The target was a protein from Burkholderia containing tetratricopeptide (TPR) repeats, motifs built from paired helices, and the sequence used may be just one domain of it. The site comprised several helices and loops, including a stretch near the C-terminus, and mixed nonpolar side chains with charged ones. Nothing was tested at the bench, so all structures and effects on binding described here are model predictions.

The target sequence was: MRIASAKALVIQAMTKPGVYDESLREARALLEAALADDPRDVAILTCLGAVLCDLHLRADARACLTRAIELGSTDRNTFFNLFVAMLGPSTMEEARAVLARGTALDADPATWEAYFDPHAM

The starting design, an 81-residue minibinder of four helices, was: SKELRRQAHNARVRVMRKALDKMIANGEDPKDIQDMKDGIEIIKSVPDKGGTPEGVTKQLLSLSDEELDKIAKVLPKLDEQ

Folding the sequences together gives this model.
Amino acid sequence: MRIASAKALVIQAMTKPGVYDESLREARALLEAALADDPRDVAILTCLGAVLCDLHLRADARACLTRAIELGSTDRNTFFNLFVAMLGPSTMEEARAVLARGTALDADPATWEAYFDPHAM
Amino acid sequence: SKELRRQAHNARVRVMRKALDKMIANGEDPKDIQDMKDGIEIIKSVPDKGGTPEGVTKQLLSLSDEELDKIAKVLPKLDEQ
Repeated sequence: MRIASAKALVIQAMTKPGVYDESLREARALLEAALADDPRDVAILTCLGAVLCDLHLRADARACLTRAIELGSTDRNTFFNLFVAMLGPSTMEEARAVLARGTALDADPATWEAYFDPHAM
Repeated sequence: SKELRRQAHNARVRVMRKALDKMIANGEDPKDIQDMKDGIEIIKSVPDKGGTPEGVTKQLLSLSDEELDKIAKVLPKLDEQ
């Protein structure tokens, strides 16, 4: 439920003039509140990571996406979002390896890809 | 939904171009400005070539070290905003 509300706010950020940063910050706040209620939920962590990437808080994004993987995420989007968060501060080899780990996995339909989000909409 | 995906992609590209415009206004090194331009063009092309989430992932995995390095230069500039 809060994941779907956060997704709607990301869509609003992308489509409504003048509310880009505000909508993304609100999506972050919703997901952080959801995470406080369910600290081990890998779908919440995956979506929060995507929002943090769009907010350019990529160190925080790497932390929560690494946590999702440690908790056993099988969602392709967890690995894709970590790849996005790693570009720049990590080596190309490390980033490629993370992206490659996700290729055999299915995407959870409730989550979405950071930046390159062809099916979230 | 194709139009919504286009709008989302365009919104993200606008954020990148805003960062590029700041680099130009600040008088940053022309080579760094060109690297940023090149990286933005690569990022713009990925959804078109990939088409689907699986295709986007394959496209990103197929990028050369040089292409990936140019993408990797764009994102830290956004972090500075």

The binder's first helix lay against target M14, Y115 and P118, its second reached target F116, its third covered target F80 and L99, and its fourth ran past target M92, L87 and R58. Each trial applied a set of swaps to the running best, initially this design.

Trial 1 introduced A8G+K31E+P47F+L75Y. Binder A8 had rested on target M14 and M121, P47 had grazed target F116, and L75 had lain against target R58, L87 and Y115, while K31 had no lasting contact. In this variant, predicted recognition of the target was greatly improved, and it became the running best. Y75 kept the leucine's partners, G8 and F47 made only light contact, E31 made none, and binder R5 gained a salt bridge to target D117. A tyrosine ring may suit the mixed arginine and nonpolar surface, but no single swap could be credited.

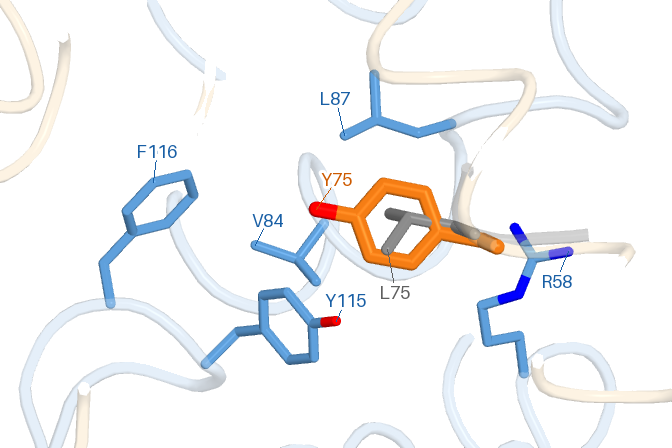
L75Y is shown with target R58, L87 and Y115, with the old side chain in gray, the new one in orange and target residues in blue. Only one of the repeated predictions is pictured each time, with dashes for its possible hydrogen bonds; some don't hold up in repeat predictions, and the text doesn't count them.

Trial 2 tested F47Y+L78F, where the binder's F47 had brushed target F116 and its L78 had leaned on target H56. As for binding, this pair was predicted to hold the target more loosely and was dropped. Both new rings kept those partners, but binder V46 and V56 lost contact with target F116, suggesting that added bulk disturbed the neighboring packing.

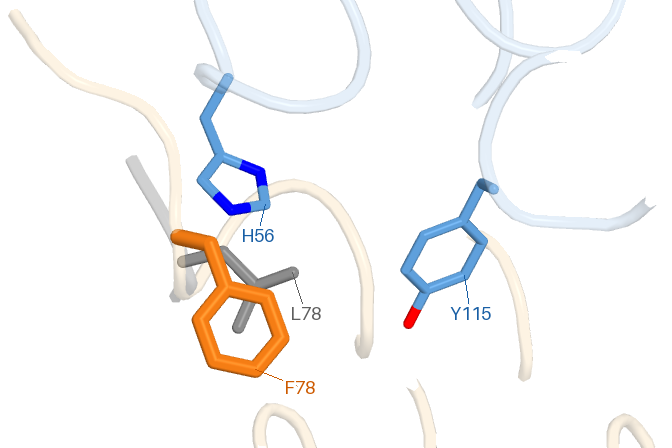
L78F is shown with target H56 and Y115.

In trial 3, Q7M+L60F replaced a glutamine touching target T15 and a leucine nestled among target F80, F83, L99 and F116. It seemed from the model that these swaps left affinity lower, and neither was kept. M7 still met T15, whereas F60 no longer reached F116. A rigid ring may fit among the target's phenylalanines less well than leucine does.

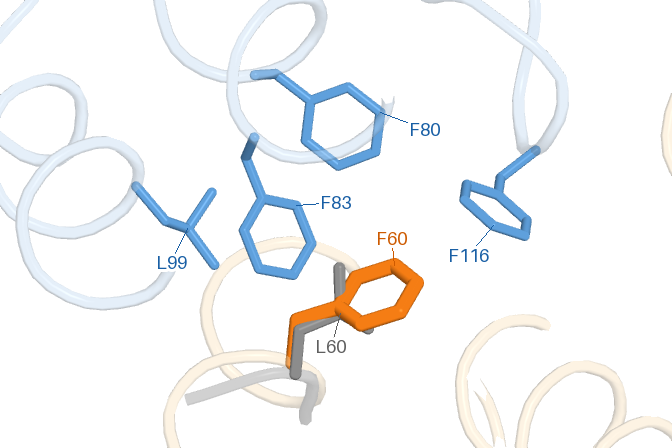
L60F is shown with target F80, F83, L99 and F116.

Trial 4 applied R5Q+L63Y. Binder R5 had paired with target D117, and the backbone of L63 had formed a hydrogen bond to target R96. The resulting binder was a much weaker predicted hit than the running best. Q5 gave up the salt bridge and settled against target P118. Y63 kept the backbone bond, but binder L60 and L68, on either side, lost target F116 and F83 respectively. Either the missing charge or a crowded loop could have been responsible.

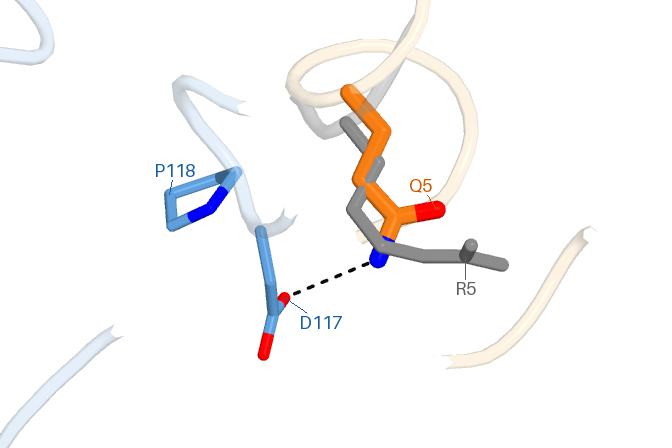
R5Q is shown with target D117 and P118.

Trial 5 combined R12S+L78M. Binder R12 had spanned target M14 and Y115, bonding to the latter's backbone and forming a salt bridge with target D54, while L78 had touched target H56. With these swaps, the binder appeared in the model to bind far less tightly. M78 retained H56 and S12 retained Y115, but the contacts with M14 and D54 disappeared. Serine was probably too short to fill the arginine's space.

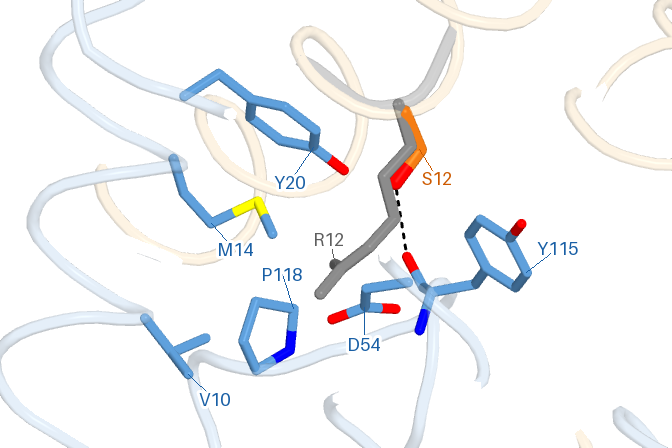
R12S is shown with target M14, D54 and Y115.

Trial 6 made G8L+D79N, altering a glycine that skimmed target M14 and P118 and an aspartate paired with target R58. Predicted recognition was much poorer than in the running best. L8 pressed against target I11, M14 and P118, while N79 exchanged the salt bridge for contact with target H56, and binder V15 lost target Y20. The leucine may have wedged the first helix outward, although the lost charge pair was also a plausible cause.

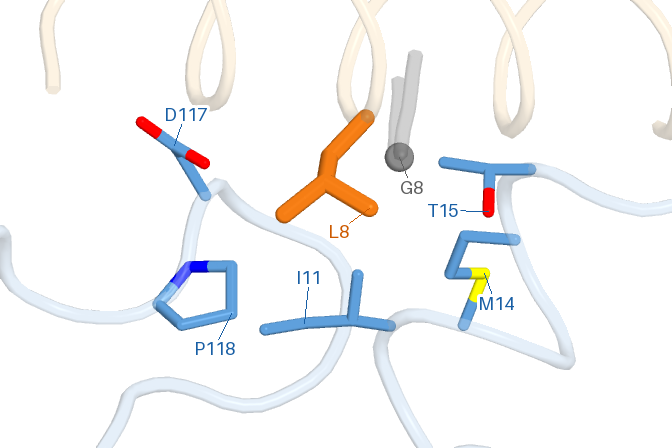
G8L is shown with target I11, M14 and P118.

In trial 7, L4F+V46M enlarged binder side chains that touched target I11 and F116 respectively. This combination was computed to bind much more loosely. Both partners were retained, and F4 additionally reached target T15, so the contacts offered no clear explanation.

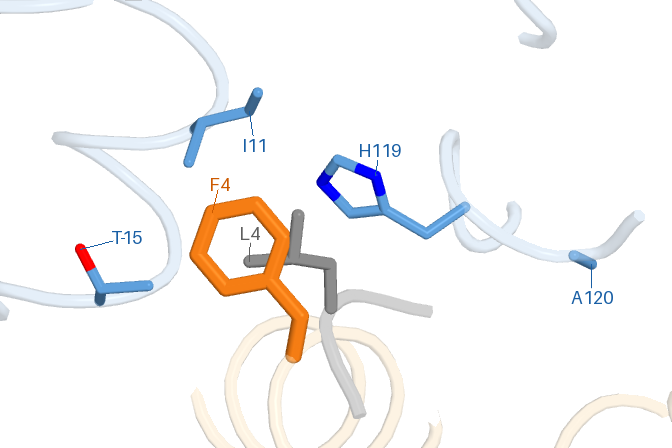
L4F is shown with target I11 and T15.

Trial 8 introduced V15A+L68G. Binder V15 had rested on target Y20, and L68 had sat among target F83, M92 and R96. The swaps seemed to leave predicted affinity far lower. A15 only grazed target P118, G68 only grazed M92, and the binder shifted, with its A11 and R12 leaving target M14. Removing nonpolar bulk at separate points probably unseated it, and glycine may also have weakened the fourth helix.

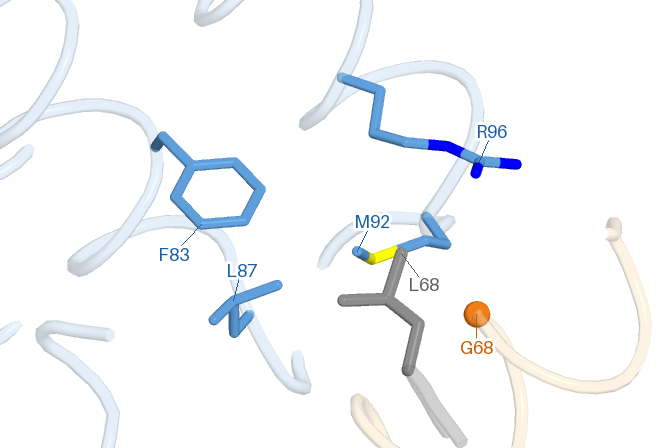
L68G is shown with target F83, M92 and R96.

Trial 9 tested M16V+S64P. Binder M16 had no persistent target contact in the running best, and the loop residue S64 lightly touched target R96. This binder was modelled as a far weaker hit. V16 reached target M121 and P64 stayed near R96, but the bridge from binder R5 to target D117 was lost. Valine is poorly suited to helices and proline restricts a loop, so the cost may have lain in the binder's own shape.

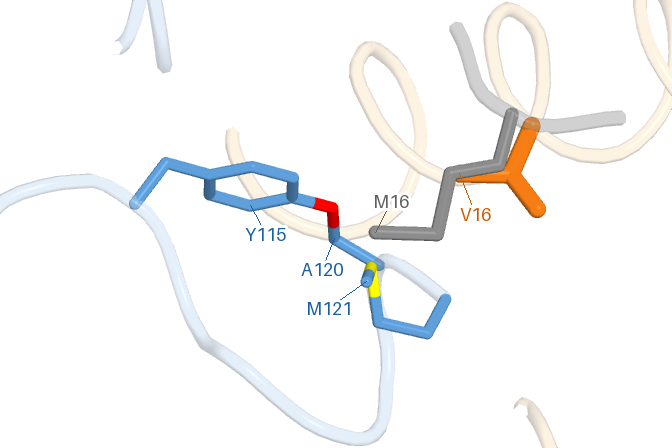
M16V is shown with target Y115, A120 and M121.

Trial 10 paired L68V+Y75W in the fourth helix, where L68 contacted target F83, M92 and R96, and Y75 contacted target R58, L87 and Y115. With both in place, the binder was predicted to bind much less tightly. W75 kept the tyrosine's partners, but the shorter V68 fell away from F83. As in trial 8, position 68 seemed to need leucine's length, though tryptophan's bulk may have contributed.

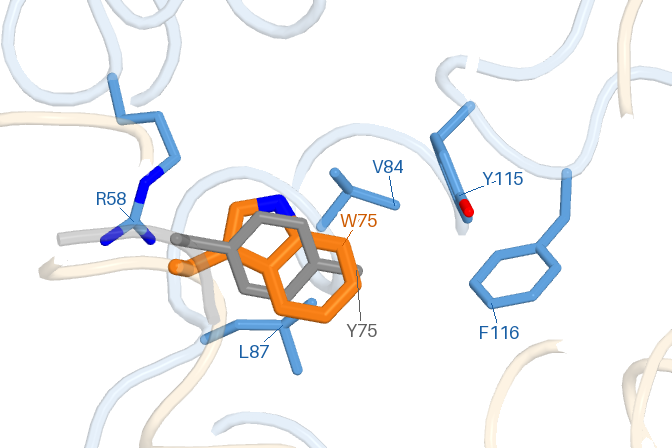
Y75W is shown with target R58, L87 and Y115.

Trial 11 brought together L4T+Q7I+V15I+T57I. The first three original residues had touched target I11, T15 and Y20 respectively, while T57 had hydrogen-bonded to target R76 and lain against target L99. Predicted recognition was about equal to that of the running best, which stayed in place. T4 moved to target M121, I7 added target M14, and I15 kept Y20. I57 traded the hydrogen bond for packing across target R76, F80 and L99. Gains and losses may have cancelled.

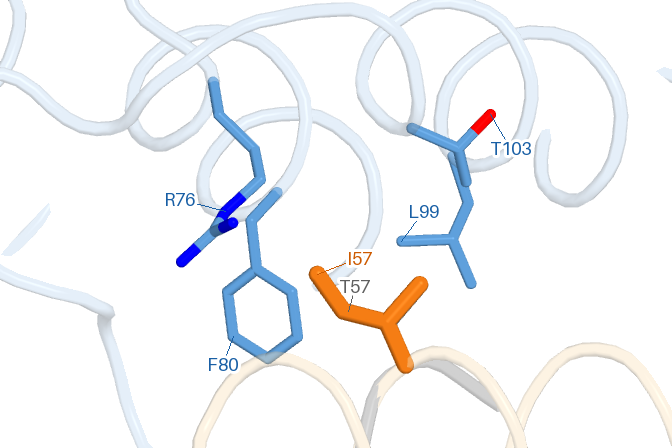
T57I is shown with target R76, F80 and L99.

Trial 12 applied M16K+T57I, again replacing the methionine without a regular partner and the threonine beside target R76 and L99. This pair was predicted to bind more tightly and became the running best. K16 only brushed target Y115, while I57 again covered target R76, F80 and L99. Isoleucine plausibly suited this largely nonpolar patch, and lysine a fairly exposed helical position. Since T57I had also appeared in a neutral trial, it could not be given sole credit.

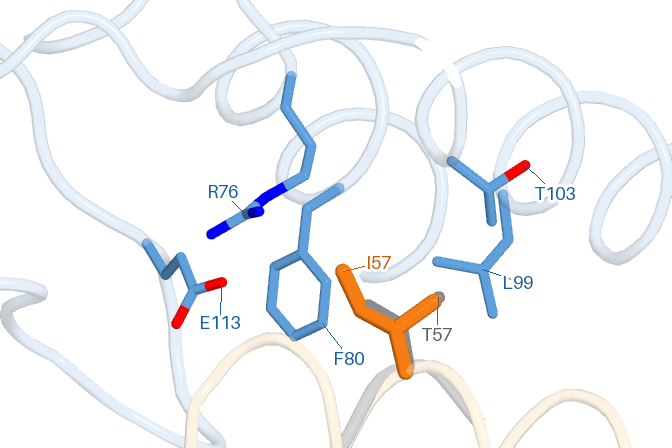
T57I is shown with target R76, F80, L99 and T103.

In trial 13, R12H+L61M changed an arginine that met target M14, Y115, P118 and D54, and a leucine lying on target L99 and A100. These swaps seemed to leave computed affinity about where it was, and were not adopted. H12 lost P118 and the D54 salt bridge but kept M14 and Y115, while M61 extended to target T103. Set beside the serine variant, this suggested that packing at position 12 mattered more than charge, unless M61 compensated.

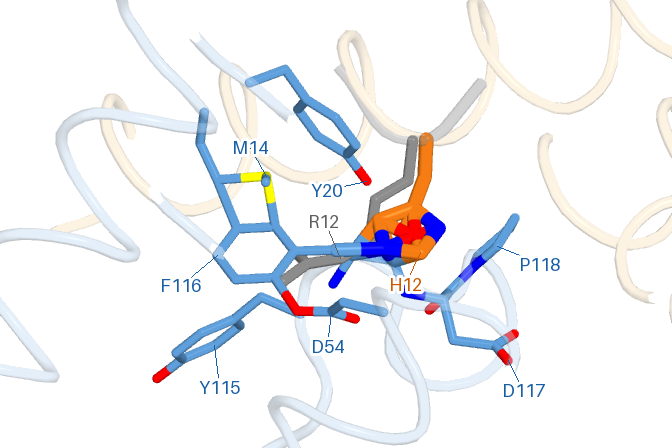
R12H is shown with target M14, D54, Y115 and P118.

Trial 14 introduced L4V+Q7F+R12Y+L60M. Binder L4 and Q7 had touched target I11 and T15, R12 had held its place by target M14, Y115 and D54, and L60 had occupied the cluster around target F80. The variant was a far weaker predicted hit. The binder shifted, leaving V4 and Y12 without stable contacts and F7 against target E113, while M60 lost only target F116. Displacement of the first helix was the likeliest cause.

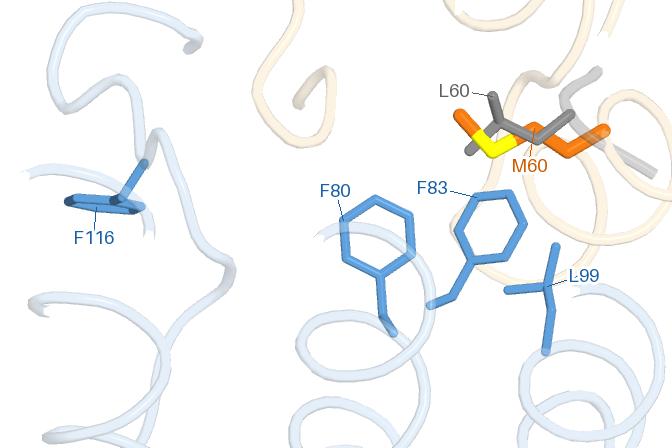
L60M is shown with target F80, F83, L99 and F116.

Trial 15 tested L61Y+I71V+Y75F+D79N. Binder L61 had covered target L99 and A100, I71 had grazed target L87, Y75 had met target R58, L87 and Y115, and D79 had paired with R58. With this set, the binder appeared in the model to bind less tightly. The first three positions kept their partners, but N79 lost the salt bridge, and binder L60 and L68 withdrew from target F83. Both the lost charge and the looser packing could have counted.

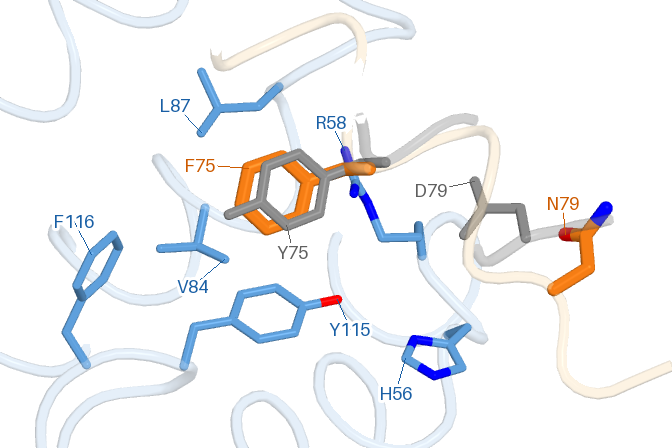
Y75F and D79N are shown with target H56, R58, L87 and Y115.

Trial 16 made Q34E+P76E, replacing a glutamine with no sustained target contact and a proline resting on target G88. Predicted recognition was improved over the running best, and both swaps were carried forward. E34 stayed clear of the target and E76 remained on G88, while binder L68 gained target L87 and Y75 left target R58. Neither glutamate formed a salt bridge with the target, so the benefit may have come from relieving the fourth helix of a proline.

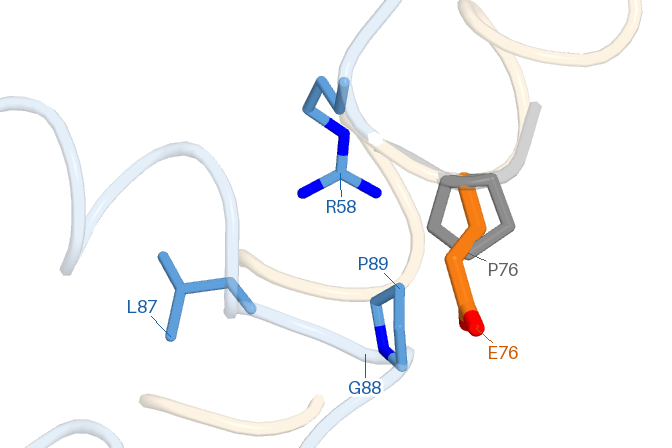
P76E is shown with target R58, L87, G88 and P89.

Trial 17 combined Q7F+L60K+L61A+D79T. Binder Q7 had touched target T15, L60 and L61 had together covered target F80, F83, L99 and A100, and D79 had paired with target R58. This design was predicted to bind far more loosely. F7 kept T15, and K60 formed a salt bridge with target E113 but left F83 and L99. A61 made only glancing contacts, and T79 lost the pairing with R58. The new bridge probably could not repay the loss of nonpolar packing and of the old one.

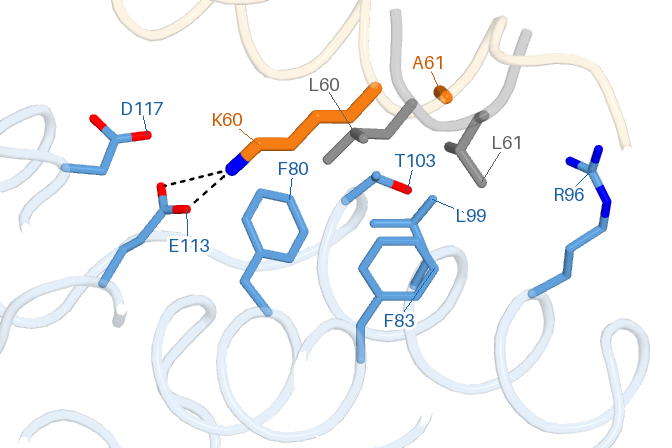
L60K and L61A are shown with target F80, F83, L99 and E113.

Trial 18 applied R5Q+G8A to the arginine paired with target D117 and the glycine skimming target M14. The swaps seemed to leave predicted affinity essentially unchanged and were not retained. Q5 hydrogen-bonded to target H119, and A8 sat against M14. The D117 bridge thus appeared replaceable, which cast suspicion on L63Y in trial 4, although the backgrounds differed. The tolerance of alanine likewise suggested that A8G had not driven the gain in trial 1.

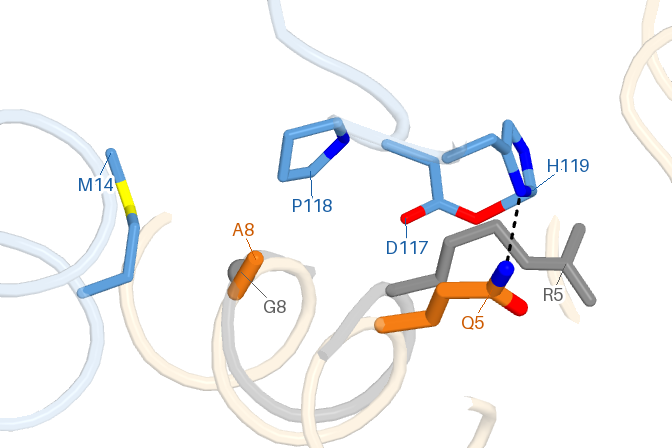
R5Q and G8A are shown with target M14, D117, P118 and H119.

The best design overall came from trial 16 and carried A8G+M16K+K31E+Q34E+P47F+T57I+L75Y+P76E. It was predicted to bind far better than the starting design, with a confidently modelled interface.

Its sequence was: SKELRRQGHNARVRVKRKALDKMIANGEDPEDIEDMKDGIEIIKSVFDKGGTPEGVIKQLLSLSDEELDKIAKVYEKLDEQ

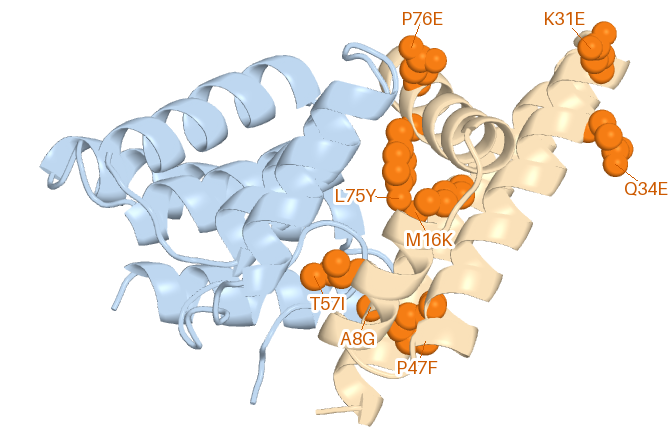
The final complex is shown with the target in pale blue, the binder in pale orange and the side chains that differ from the start as orange spheres.

Because swaps always came in groups, the preference at any one position remained an inference. Overall, the predictions favored medium-sized aliphatic side chains on the target's nonpolar patches: isoleucine at binder position 57 and leucine at 60 over target F80, F83 and L99, leucine or methionine at 61 over target L99 and A100, and leucine at 68 beside target L87, M92 and R96. They also favored tyrosine at binder position 75 against target L87 and Y115, aspartate at 79 opposite target R58, and glutamate over proline at 76. In the binder's first helix, they supported glycine or alanine at 8, arginine or histidine at 12 against target M14 and Y115, and valine or isoleucine at 15 against target Y20, while the salt bridges to target D54 and D117 looked negotiable. The predictions argued against shortening binder residue 68, replacing leucine 60, neutralizing aspartate 79, placing proline at 64, or adding bulk at 4, 8, 63 or 78.